# Shaping a nanobody against UDP-glucose dehydrogenase

The target is a Bacteroidota UDP-glucose dehydrogenase, possibly just one domain of the enzyme.

Target sequence: MNKDKIAVIGLGYVGLPLARLFATKFNVVGFDINQSRIEALSNGIDATLEVEEEVLKSVLKTSQNDENGLICSSNLDDIKDCNYYIITVPTPIDKNNRPDLTPLYKSSETVAKVLKKGDIVIYESTVYPPV

Starting nanobody sequence: EVQLVESGGGLVQAGGSLRLFCAASGFTIGDYLTAWLRQAPGKRREWVALILRIGLTAYADSVKDRFTISRDNAKNTVSLQMNSLKPEDTAIYFCARLENNGGRLWGQGTQVTVSS

In silico complex, binder last:
């Protein structure tokens, strides 16, 4: 259905470019727990330099509505009405070459608080096998 | 020996079509999020299309409805079908494997030139 609302969980090096591209066609909420990141992104500033300011501003919305575009938020209430949740948080490697799955588990717990029957969770984070 | 190799670029007249290919070596392309980016002369590299591991796709507005990204897991490739080409599509096209920590595996790029 073209009325789908998408949450992108984690606005890092993958999440932000993904959220920006999806926002050209969908109603997207970019969710991140980092409040200062959310404030910068809402003003068009991407400290990771993955998305240029002009490009990011071209998809940013000033208010929640049903139109296509991107709202960046650290508030769970802003993603509770989404029906797709795309998890893009990092899976860093610890000093023993083992994946640190803590961001993945925490983001899954966060999404679990708002999931409804019929919602779809998509994991786009890379997970390596144990060494 | 982990690498991406782009191919299929060339010179084409406006209104024409090209298909670009991105072949992965040393890893399974379907395990990663893959994107096409392009860089026109004097411009920064821009995002063109991406494909999720589950197969969902997204496109920049400038190429929407003209370009199609797809993945062939059996051949370990991602491709970009480019239709209704315009002179402003002239660029070096890069395939990238995306990593959530900010790492990128890039190919060497393939030149697409669209004549008016």
């Amino acid at each position: 259905m073209n009325k789908d609302k998408i949450a992108v969980i984690g606005l890092g090096y993958v999440g932000l470019p993904l959220a920006r591209l999806f926002a050209t066609k969908f109603n997207v909420v970019g969710f991140d727990i980092n409040q200062s990141r959310i404030e910068a992104l809402s003003n068009g500033i991407d400290a990771t330099l993955e998305v240029e300011e002009e490009v990011l501003k071209s998809v940013l919305k000033t208010s929640q509505n049903d139109e296509n575009g991107l709202i960046c938020s650290s508030n769970l209430d802003d993603i509770k009405d989404c029906n797709y949740y795309i998890i893009t948080v990092p899976t860093p490697i610890d000093k023993n070459n083992r994946p640190d799955l803590t961001p993945l588990y925490k983001s899954s717990e966060t999404v679990a608080k708002v999931l409804k029957k019929g919602d779809i969770v998509i994991y786009e984070s890379t997970v390596y096998p144990p060494v | 020996e982990v690498q991406l190799v782009e191919s299929g670029g060339g010179l084409v007249q406006a209104g024409g079509s090209l298909r670009l290919f991105c072949a992965a070596s040393g890893f399974t392309i379907g395990d990663y999020l893959t994107a096409w980016l392009r860089q026109a002369p004097g411009k920064r590299r821009e995002w063109v299309a991406l494909i999720l591991r589950i197969g969902l796709t997204a496109y920049a507005d400038s190429v929407k409805d003209r370009f199609t990204i797809s993945r062939d897991n059996a051949k370990n490739t991602v491709s970009l079908q480019m239709n209704s080409l315009k002179p402003e599509d002239t660029a070096i096209y890069f395939c990238a494997r995306l990593e959530n920590n900010g790492g990128r595996l890039w190919g060497q790029g393939t030149q697409v030139t669209v004549s008016s």

Numbering runs sequentially along each chain rather than following an antibody scheme. The target site spans a helical face including Leu18, Leu21 and Phe22, a strand bearing Ile122, and loops around Glu50, Thr88 and Glu124. The starting binder meets it mainly through its CDR2 and CDR3 loops and nearby framework.

Every structure and binding outcome here comes from computation, not experiment. Each variant is built on the current lead, the best design so far, and compared with it.

## 1. Asn100→Thr

If Asn100→Thr were adopted, would it be worth keeping for binding?

Result: Yes, predicted binding improves greatly. In CDR3, Asn100 hydrogen-bonds to the backbone of target Thr88 and Thr126 and rests against Ser125. Threonine keeps the Ser125 contact, bonds to Thr126 through both side chain and backbone, and packs on Val14 and Thr88. Binder Glu99 and Asn101 also gain contacts. Having a methyl group beside a hydroxyl probably suits this partly nonpolar spot. This variant becomes the current lead.

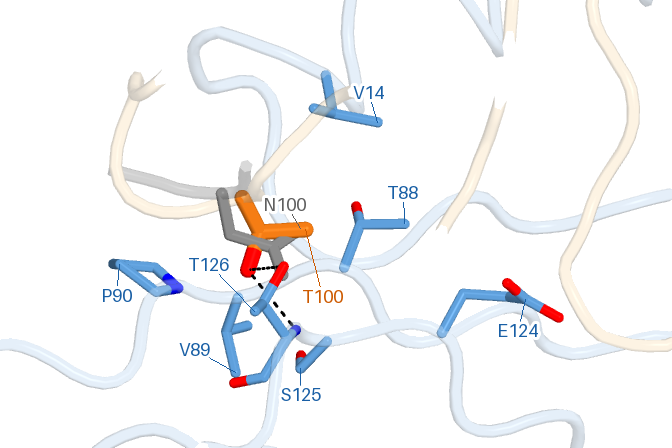
Asn100→Thr near target Val14, Thr88 and Thr126, with the old side chain gray, the new one orange and target residues blue. Each close-up shows one of several predicted models, with close polar atoms joined by dashes; the description keeps to bonds found in a majority of the models.

## 2. Leu52→Arg + Asn101→His

What is the predicted binding consequence of Leu52→Arg + Asn101→His?

Result: Decline, and a steep one, with no reliable bound pose. In the lead, CDR2's Leu52 packs against target Leu18 and Glu124, while CDR3's Asn101 bonds to the backbone of target Thr91. A long, charged arginine may fit poorly beside Leu18, but the mutations' effects cannot be separated. Both are dropped.

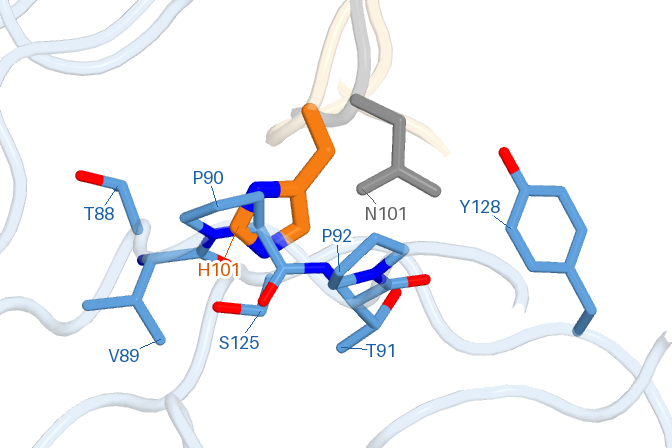
Asn101→His laid onto the lead's pose, near target Pro90, Thr91 and Pro92.

## 3. Thr57→Tyr + Ala58→Gly + Tyr59→Thr

Could you tell me whether Thr57→Tyr + Ala58→Gly + Tyr59→Thr improves affinity?

Result: Yes, predicted affinity improves. In CDR2, Thr57 only grazes target Phe22, whereas Tyr57 makes a backbone hydrogen bond to target Lys25. Gly58 gives up alanine's packing on target Leu21 and Phe22, and Thr59 preserves a backbone bond to target Thr24. Binder Leu56 gains packing on Phe22, though some contacts elsewhere disappear. The segment may settle better against the helix, but no single mutation can be credited. All three join the lead.

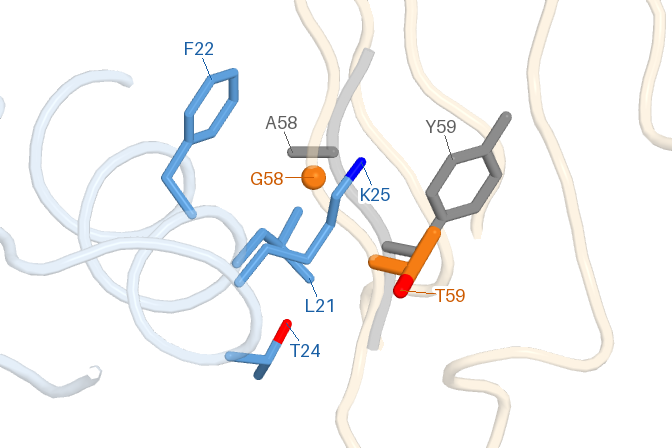
Ala58→Gly and Tyr59→Thr beside target Leu21, Phe22, Thr24 and Lys25.

## 4. Leu50→Ile + Leu52→Val

Does the Leu50→Ile + Leu52→Val variant hold the target more tightly?

Result: Seemingly yes; its modelled grip tightens. Ile50 keeps leucine's contacts with target Leu18 and Leu21 and adds Phe22. Val52 retains target Phe22 and Glu124 while trading Leu18 and Ile86 for Ile122. Binder Ile54 now reaches target Tyr84, and binder Tyr57's side chain engages Lys25. These compact, branched CDR2 side chains plausibly fit the hydrophobic surface better together. Both are carried forward.

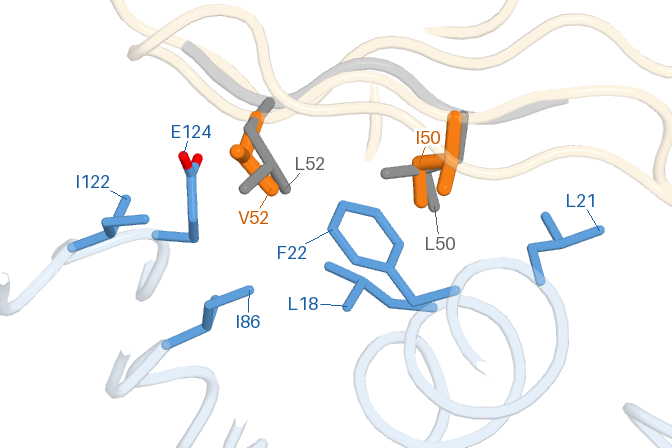
Leu50→Ile and Leu52→Val among target Leu18, Leu21, Phe22 and Ile122.

## 5. Ile50→Val + Val52→Asp + Arg53→Trp

Does Ile50→Val + Val52→Asp + Arg53→Trp leave affinity intact?

Result: No, predicted affinity drops sharply, and no dependable pose emerges. Aspartate puts a negative charge where Val52 touches target Phe22, Ile122 and the acidic Glu124. Tryptophan cannot reproduce Arg53's salt bridge to Glu124, and valine shortens Ile50's reach toward the helix. Any of these could contribute, and the lead stands.

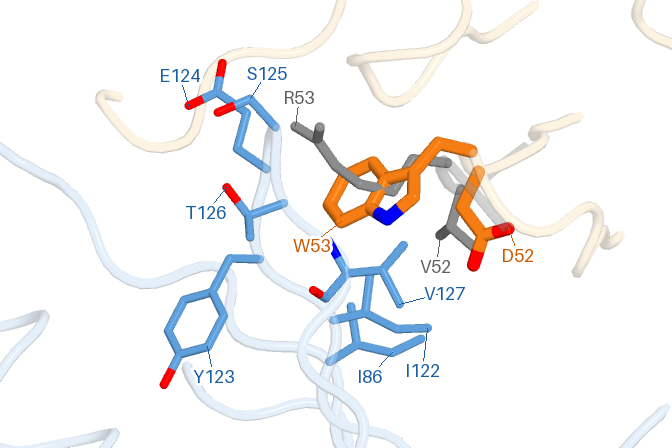
Val52→Asp and Arg53→Trp near target Ile122, Tyr123 and Glu124.

## 6. Ile50→Trp + Tyr57→Asp + Gly58→Asp

Does the binder bind better with Ile50→Trp + Tyr57→Asp + Gly58→Asp?

Result: No, it is predicted to bind far worse, and its placement is uncertain. Tryptophan may be too bulky for Ile50's seat on target Leu18, Leu21 and Phe22. The aspartates replace a ring lying on target Lys25 and bring charge close to that same nonpolar patch. None is kept.

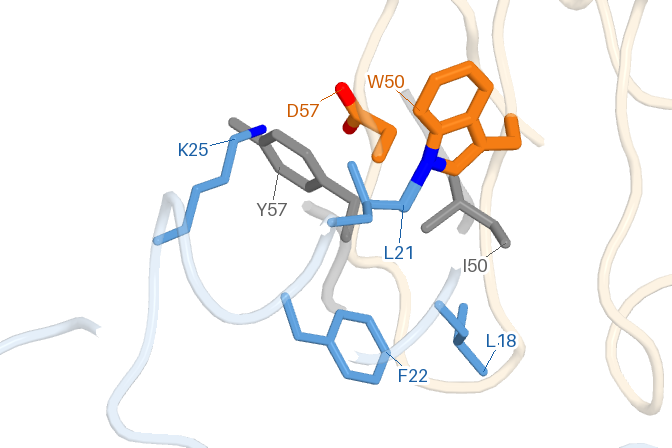
Ile50→Trp and Tyr57→Asp beside target Leu18, Leu21, Phe22 and Lys25.

## 7. Thr59→Tyr + Leu98→Met

Would Thr59→Tyr + Leu98→Met be worth adopting for binding?

Result: No, computed binding declines. Tyr59 keeps the backbone bonds to target Leu21 and Thr24, and CDR3's Met98 packs on target Val14 as leucine does, so local contacts do not explain the drop. Elsewhere, binder Val52 shifts from target Ile122 to Leu18, and binder Tyr57 loses its side-chain bond to Lys25. The lead is unchanged.

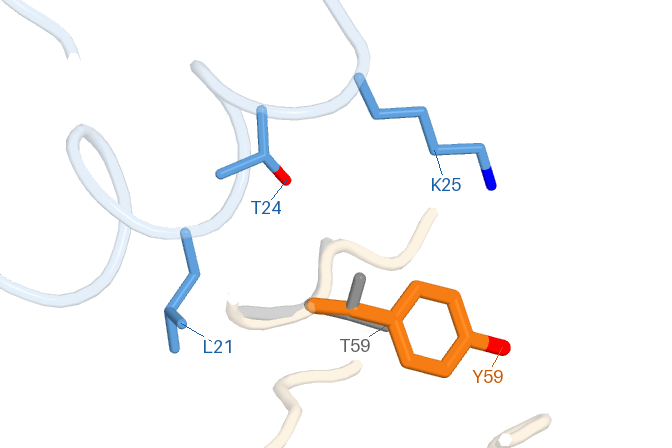
Thr59→Tyr next to target Leu21, Thr24 and Lys25.

## 8. Leu98→Arg + Arg104→Glu

What verdict describes the predicted effect of Leu98→Arg + Arg104→Glu on binding?

Result: Decline. In the lead, CDR3's Arg104 forms a salt bridge with target Glu50 and bonds to the backbone of target Tyr13. Arg98 takes over both roles while still touching target Val14, and Glu104 bonds to Tyr13. Binder Trp47, however, loses its bond to the Glu50 backbone. Relocating the salt bridge is apparently not enough, and the pair is discarded.

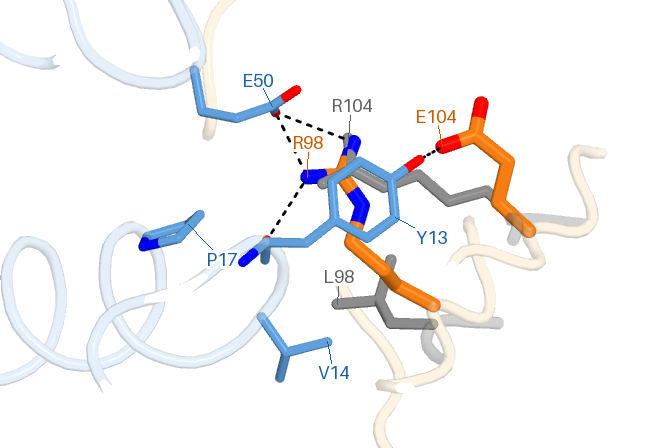
Leu98→Arg and Arg104→Glu near target Tyr13, Val14 and Glu50.

## 9. Leu98→Arg

Can you say whether Leu98→Arg alone improves affinity?

Result: No, predicted affinity drops. Arginine abandons leucine's packing on target Val14 and bonds to the backbone of target Thr88, Val89 and Glu124. Meanwhile, binder Arg53 loses its salt bridge, Val52 its contact with target Ile122, and Trp47 its bond to target Glu50. The longer, charged side chain seems to disturb more than its new bonds repay. Leucine stays.

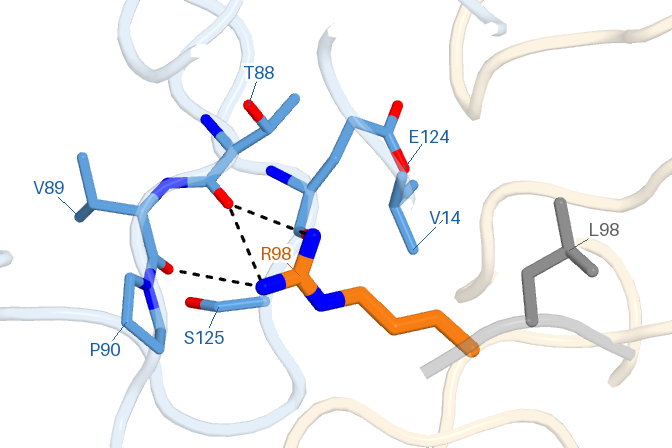
Leu98→Arg among target Val14, Thr88, Val89 and Glu124.

## 10. Leu33→Ala + Tyr57→Lys + Thr59→Ile

Does the Leu33→Ala + Tyr57→Lys + Thr59→Ile variant grip more tightly?

Result: Seemingly not; its modelled grip loosens greatly. CDR1's Leu33 packs on target Leu18 and Glu124, but alanine merely brushes Glu124. Lys57 loses tyrosine's bonds and packing with target Lys25, perhaps through charge repulsion. Ile59 keeps its backbone bonds and adds packing on Lys25, while binder Arg53's salt bridge disappears. The cause cannot be pinned on one mutation, and all are rejected.

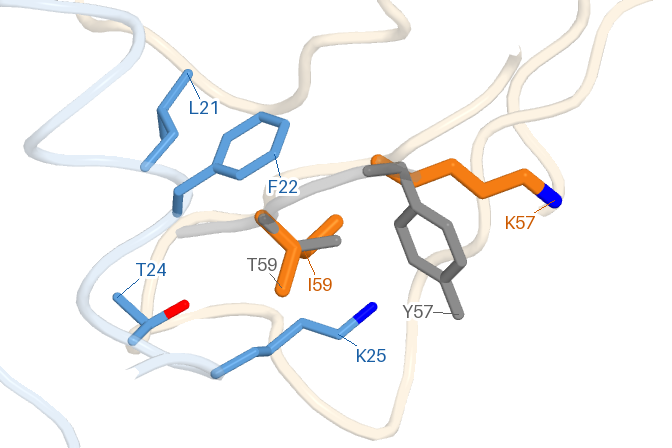
Tyr57→Lys and Thr59→Ile beside target Phe22, Thr24 and Lys25.

## 11. Tyr32→Leu

Is affinity left intact by Tyr32→Leu?

Result: Yes, predicted affinity is essentially intact. This CDR1 tyrosine only skims target Glu124, and leucine likewise skims Glu124 and Thr126. The position appears peripheral, with little to gain or lose. The lead keeps tyrosine.

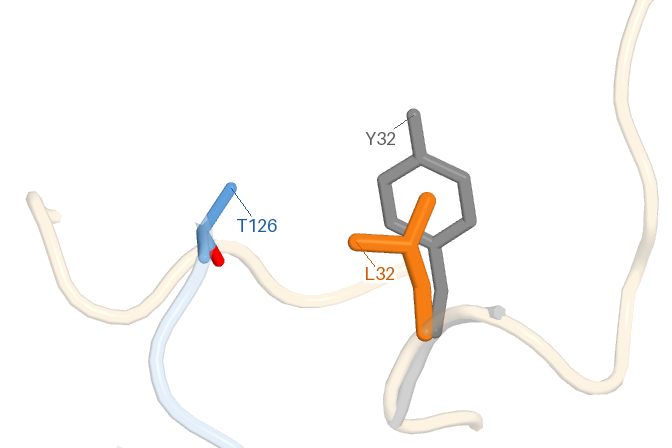
Tyr32→Leu near target Thr126.

## 12. Tyr57→Phe

Is binding better with Tyr57→Phe?

Result: No, it is predicted to be about the same. Phenylalanine keeps the backbone bond to target Lys25 but loses tyrosine's side-chain hydrogen bond and packing there. Those side-chain contacts therefore seem dispensable, at least when a ring remains. The lead is retained.

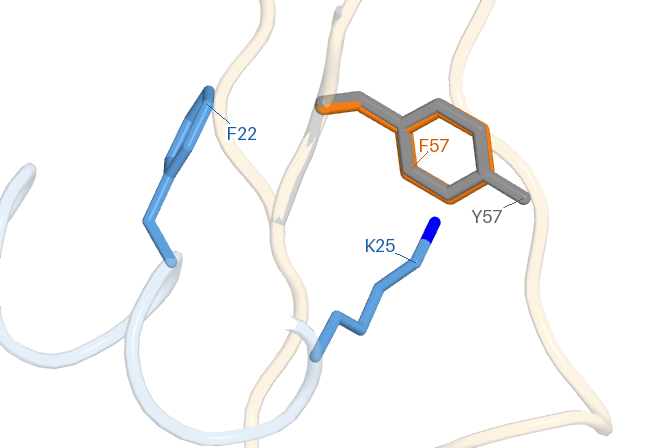
Tyr57→Phe beside target Phe22 and Lys25.

## 13. Ile54→Asp

If Ile54→Asp were adopted, would binding benefit?

Result: Not especially; computed binding barely changes. Aspartate still touches target Ile122 but loses isoleucine's contact with Tyr84. Tolerance of a charge suggests that this CDR2 position lies at the patch's rim, within reach of water. The mutation is not adopted.

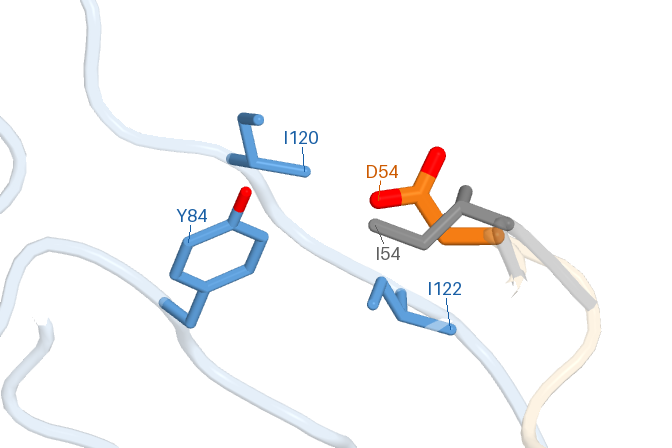
Ile54→Asp near target Tyr84, Ile120 and Ile122.

## 14. Gly58→Leu + Arg104→Ile

What is Gly58→Leu + Arg104→Ile predicted to do to binding?

Result: Decline, a severe one that leaves no trustworthy pose. Gly58 lies just off target Leu21, Phe22 and Lys25, where leucine may find too little room. Isoleucine cannot maintain Arg104's salt bridge to target Glu50. This variant cannot distinguish the two explanations, and neither mutation is kept.

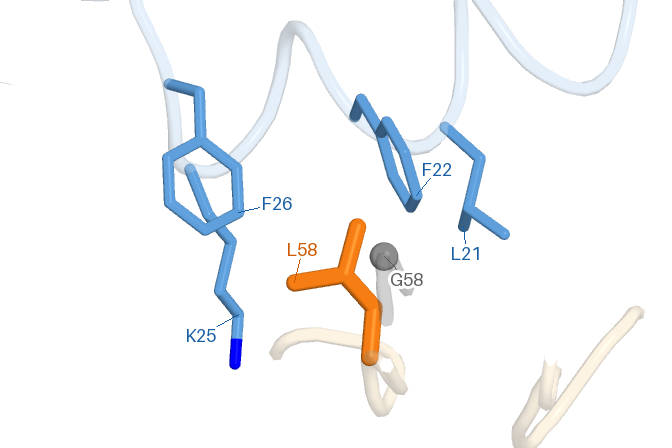
Gly58→Leu facing target Leu21, Phe22, Lys25 and Phe26.

## 15. Tyr32→Lys

Could you tell me whether Tyr32→Lys improves affinity?

Result: No, predicted affinity is steady. Although tyrosine lies near the acidic target Glu124, lysine forms no lasting contact with it or any other target residue. This again suggests a peripheral position, and the lead stands.

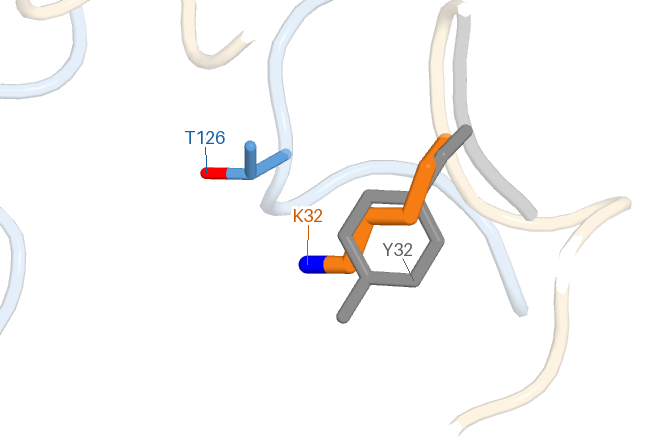
Tyr32→Lys near target Thr126.

## 16. Glu99→His + Asn101→Asp + Arg104→Pro

Does the Glu99→His + Asn101→Asp + Arg104→Pro variant hold on more tightly?

Result: Seemingly not; its modelled grip stays similar. His99 still packs on target Thr126 but loses the bond to Tyr128. Asp101 preserves the bonds to target Thr91 and adds packing on Pro90 and Pro92. Pro104 forfeits the contacts with target Tyr13 and Glu50. Arg104's salt bridge thus appears nonessential, although gains at position 101 could mask its loss. The lead does not change.

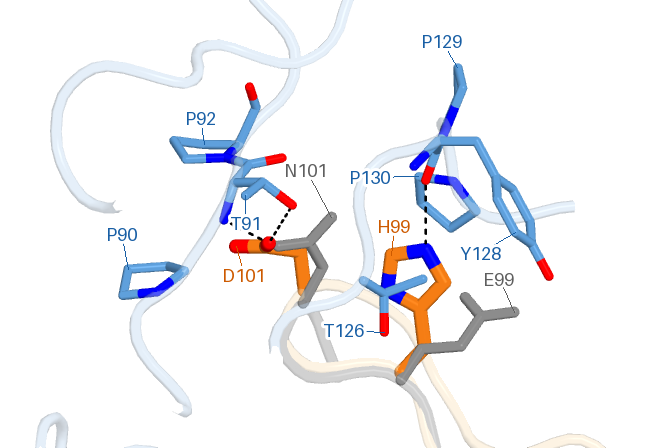
Glu99→His and Asn101→Asp near target Pro90, Thr91, Pro92, Thr126 and Tyr128.

## 17. Tyr57→Arg + Thr100→Ile

Does affinity remain intact with Tyr57→Arg + Thr100→Ile?

Result: No, predicted affinity drops. Ile100 packs on target Val14, Thr88 and Ser125 as threonine does, but lacks a hydroxyl and loses the bonds to Val89 and Thr126. Arg57 loses tyrosine's hold on target Lys25, and binder Arg53 loses its salt bridge. Either mutation could be responsible, and both are set aside.

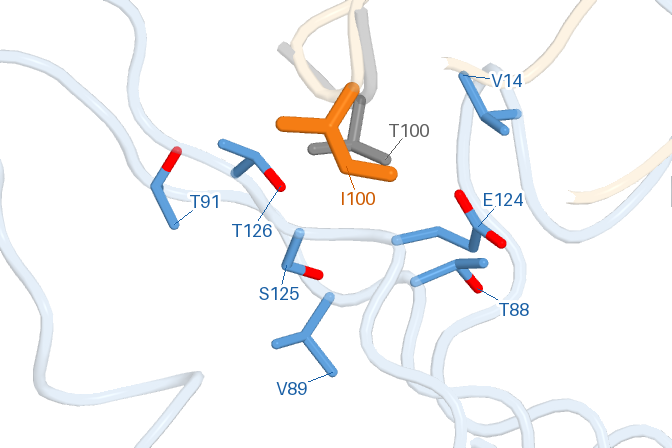
Thr100→Ile among target Val14, Thr88, Val89 and Thr126.

## 18. Gly58→Arg

Does the binder bind better with Gly58→Arg?

Result: No, it is predicted to bind far worse, with no credible pose. Glycine sits close to target Leu21, Phe22 and Lys25, and arginine probably cannot fit there. Crowding would also account for the variants carrying aspartate or leucine here, while the starting alanine is small enough to be accommodated. Glycine stays.

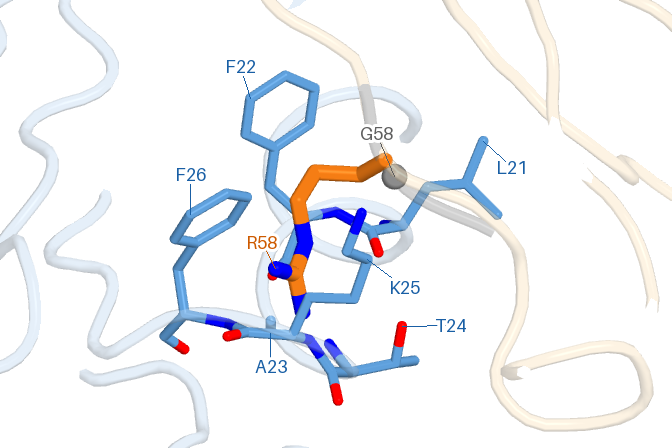
Gly58→Arg laid onto the lead's pose, beside target Leu21, Phe22 and Lys25.

## What this target wants from a binder

The best design overall is variant 4, carrying Leu50→Ile + Leu52→Val + Thr57→Tyr + Ala58→Gly + Tyr59→Thr + Asn100→Thr. It is predicted to bind far better than the start, with a confidently modelled interface.

Final sequence: EVQLVESGGGLVQAGGSLRLFCAASGFTIGDYLTAWLRQAPGKRREWVAIIVRIGLYGTADSVKDRFTISRDNAKNTVSLQMNSLKPEDTAIYFCARLETNGGRLWGQGTQVTVSS

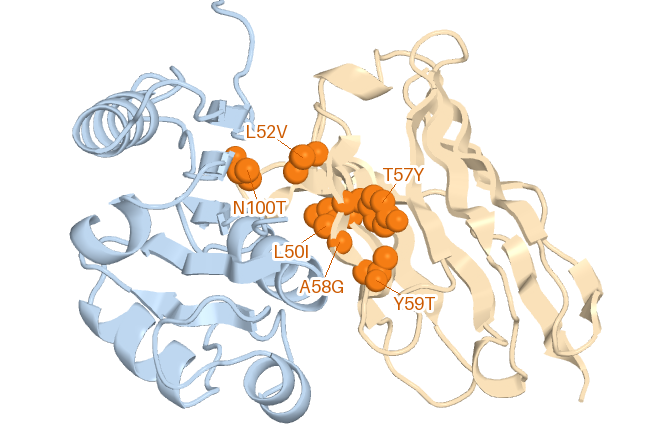
The final complex, with the target pale blue, the binder pale orange and side chains that differ from the start as orange spheres.

The predictions favor a compact hydrophobic core, with binder Ile50 and Val52 covering target Leu18, Leu21, Phe22 and Ile122, flanked by binder Leu33, Trp47 and Leu56. Binder Arg53 pairs with target Glu124, a bridge missing from several poorer variants but never tested alone. Along the helix, the favored binder segment has an aromatic residue at 57, glycine at 58 and threonine at 59, and makes backbone hydrogen bonds to the target.

In CDR3, the predictions favor leucine at 98 against target Val14 and threonine at 100, which both packs and hydrogen-bonds and gives the clearest gain from a single mutation. Binder positions 32 and 54 tolerate the changes tried, as do 99, 101 and 104 in one combination.

The clearest things to avoid are a large side chain at binder position 58 and arginine at 98. Charge at 52 or 57 and tryptophan at 50 also accompany weaker predicted binding, though only alongside other mutations.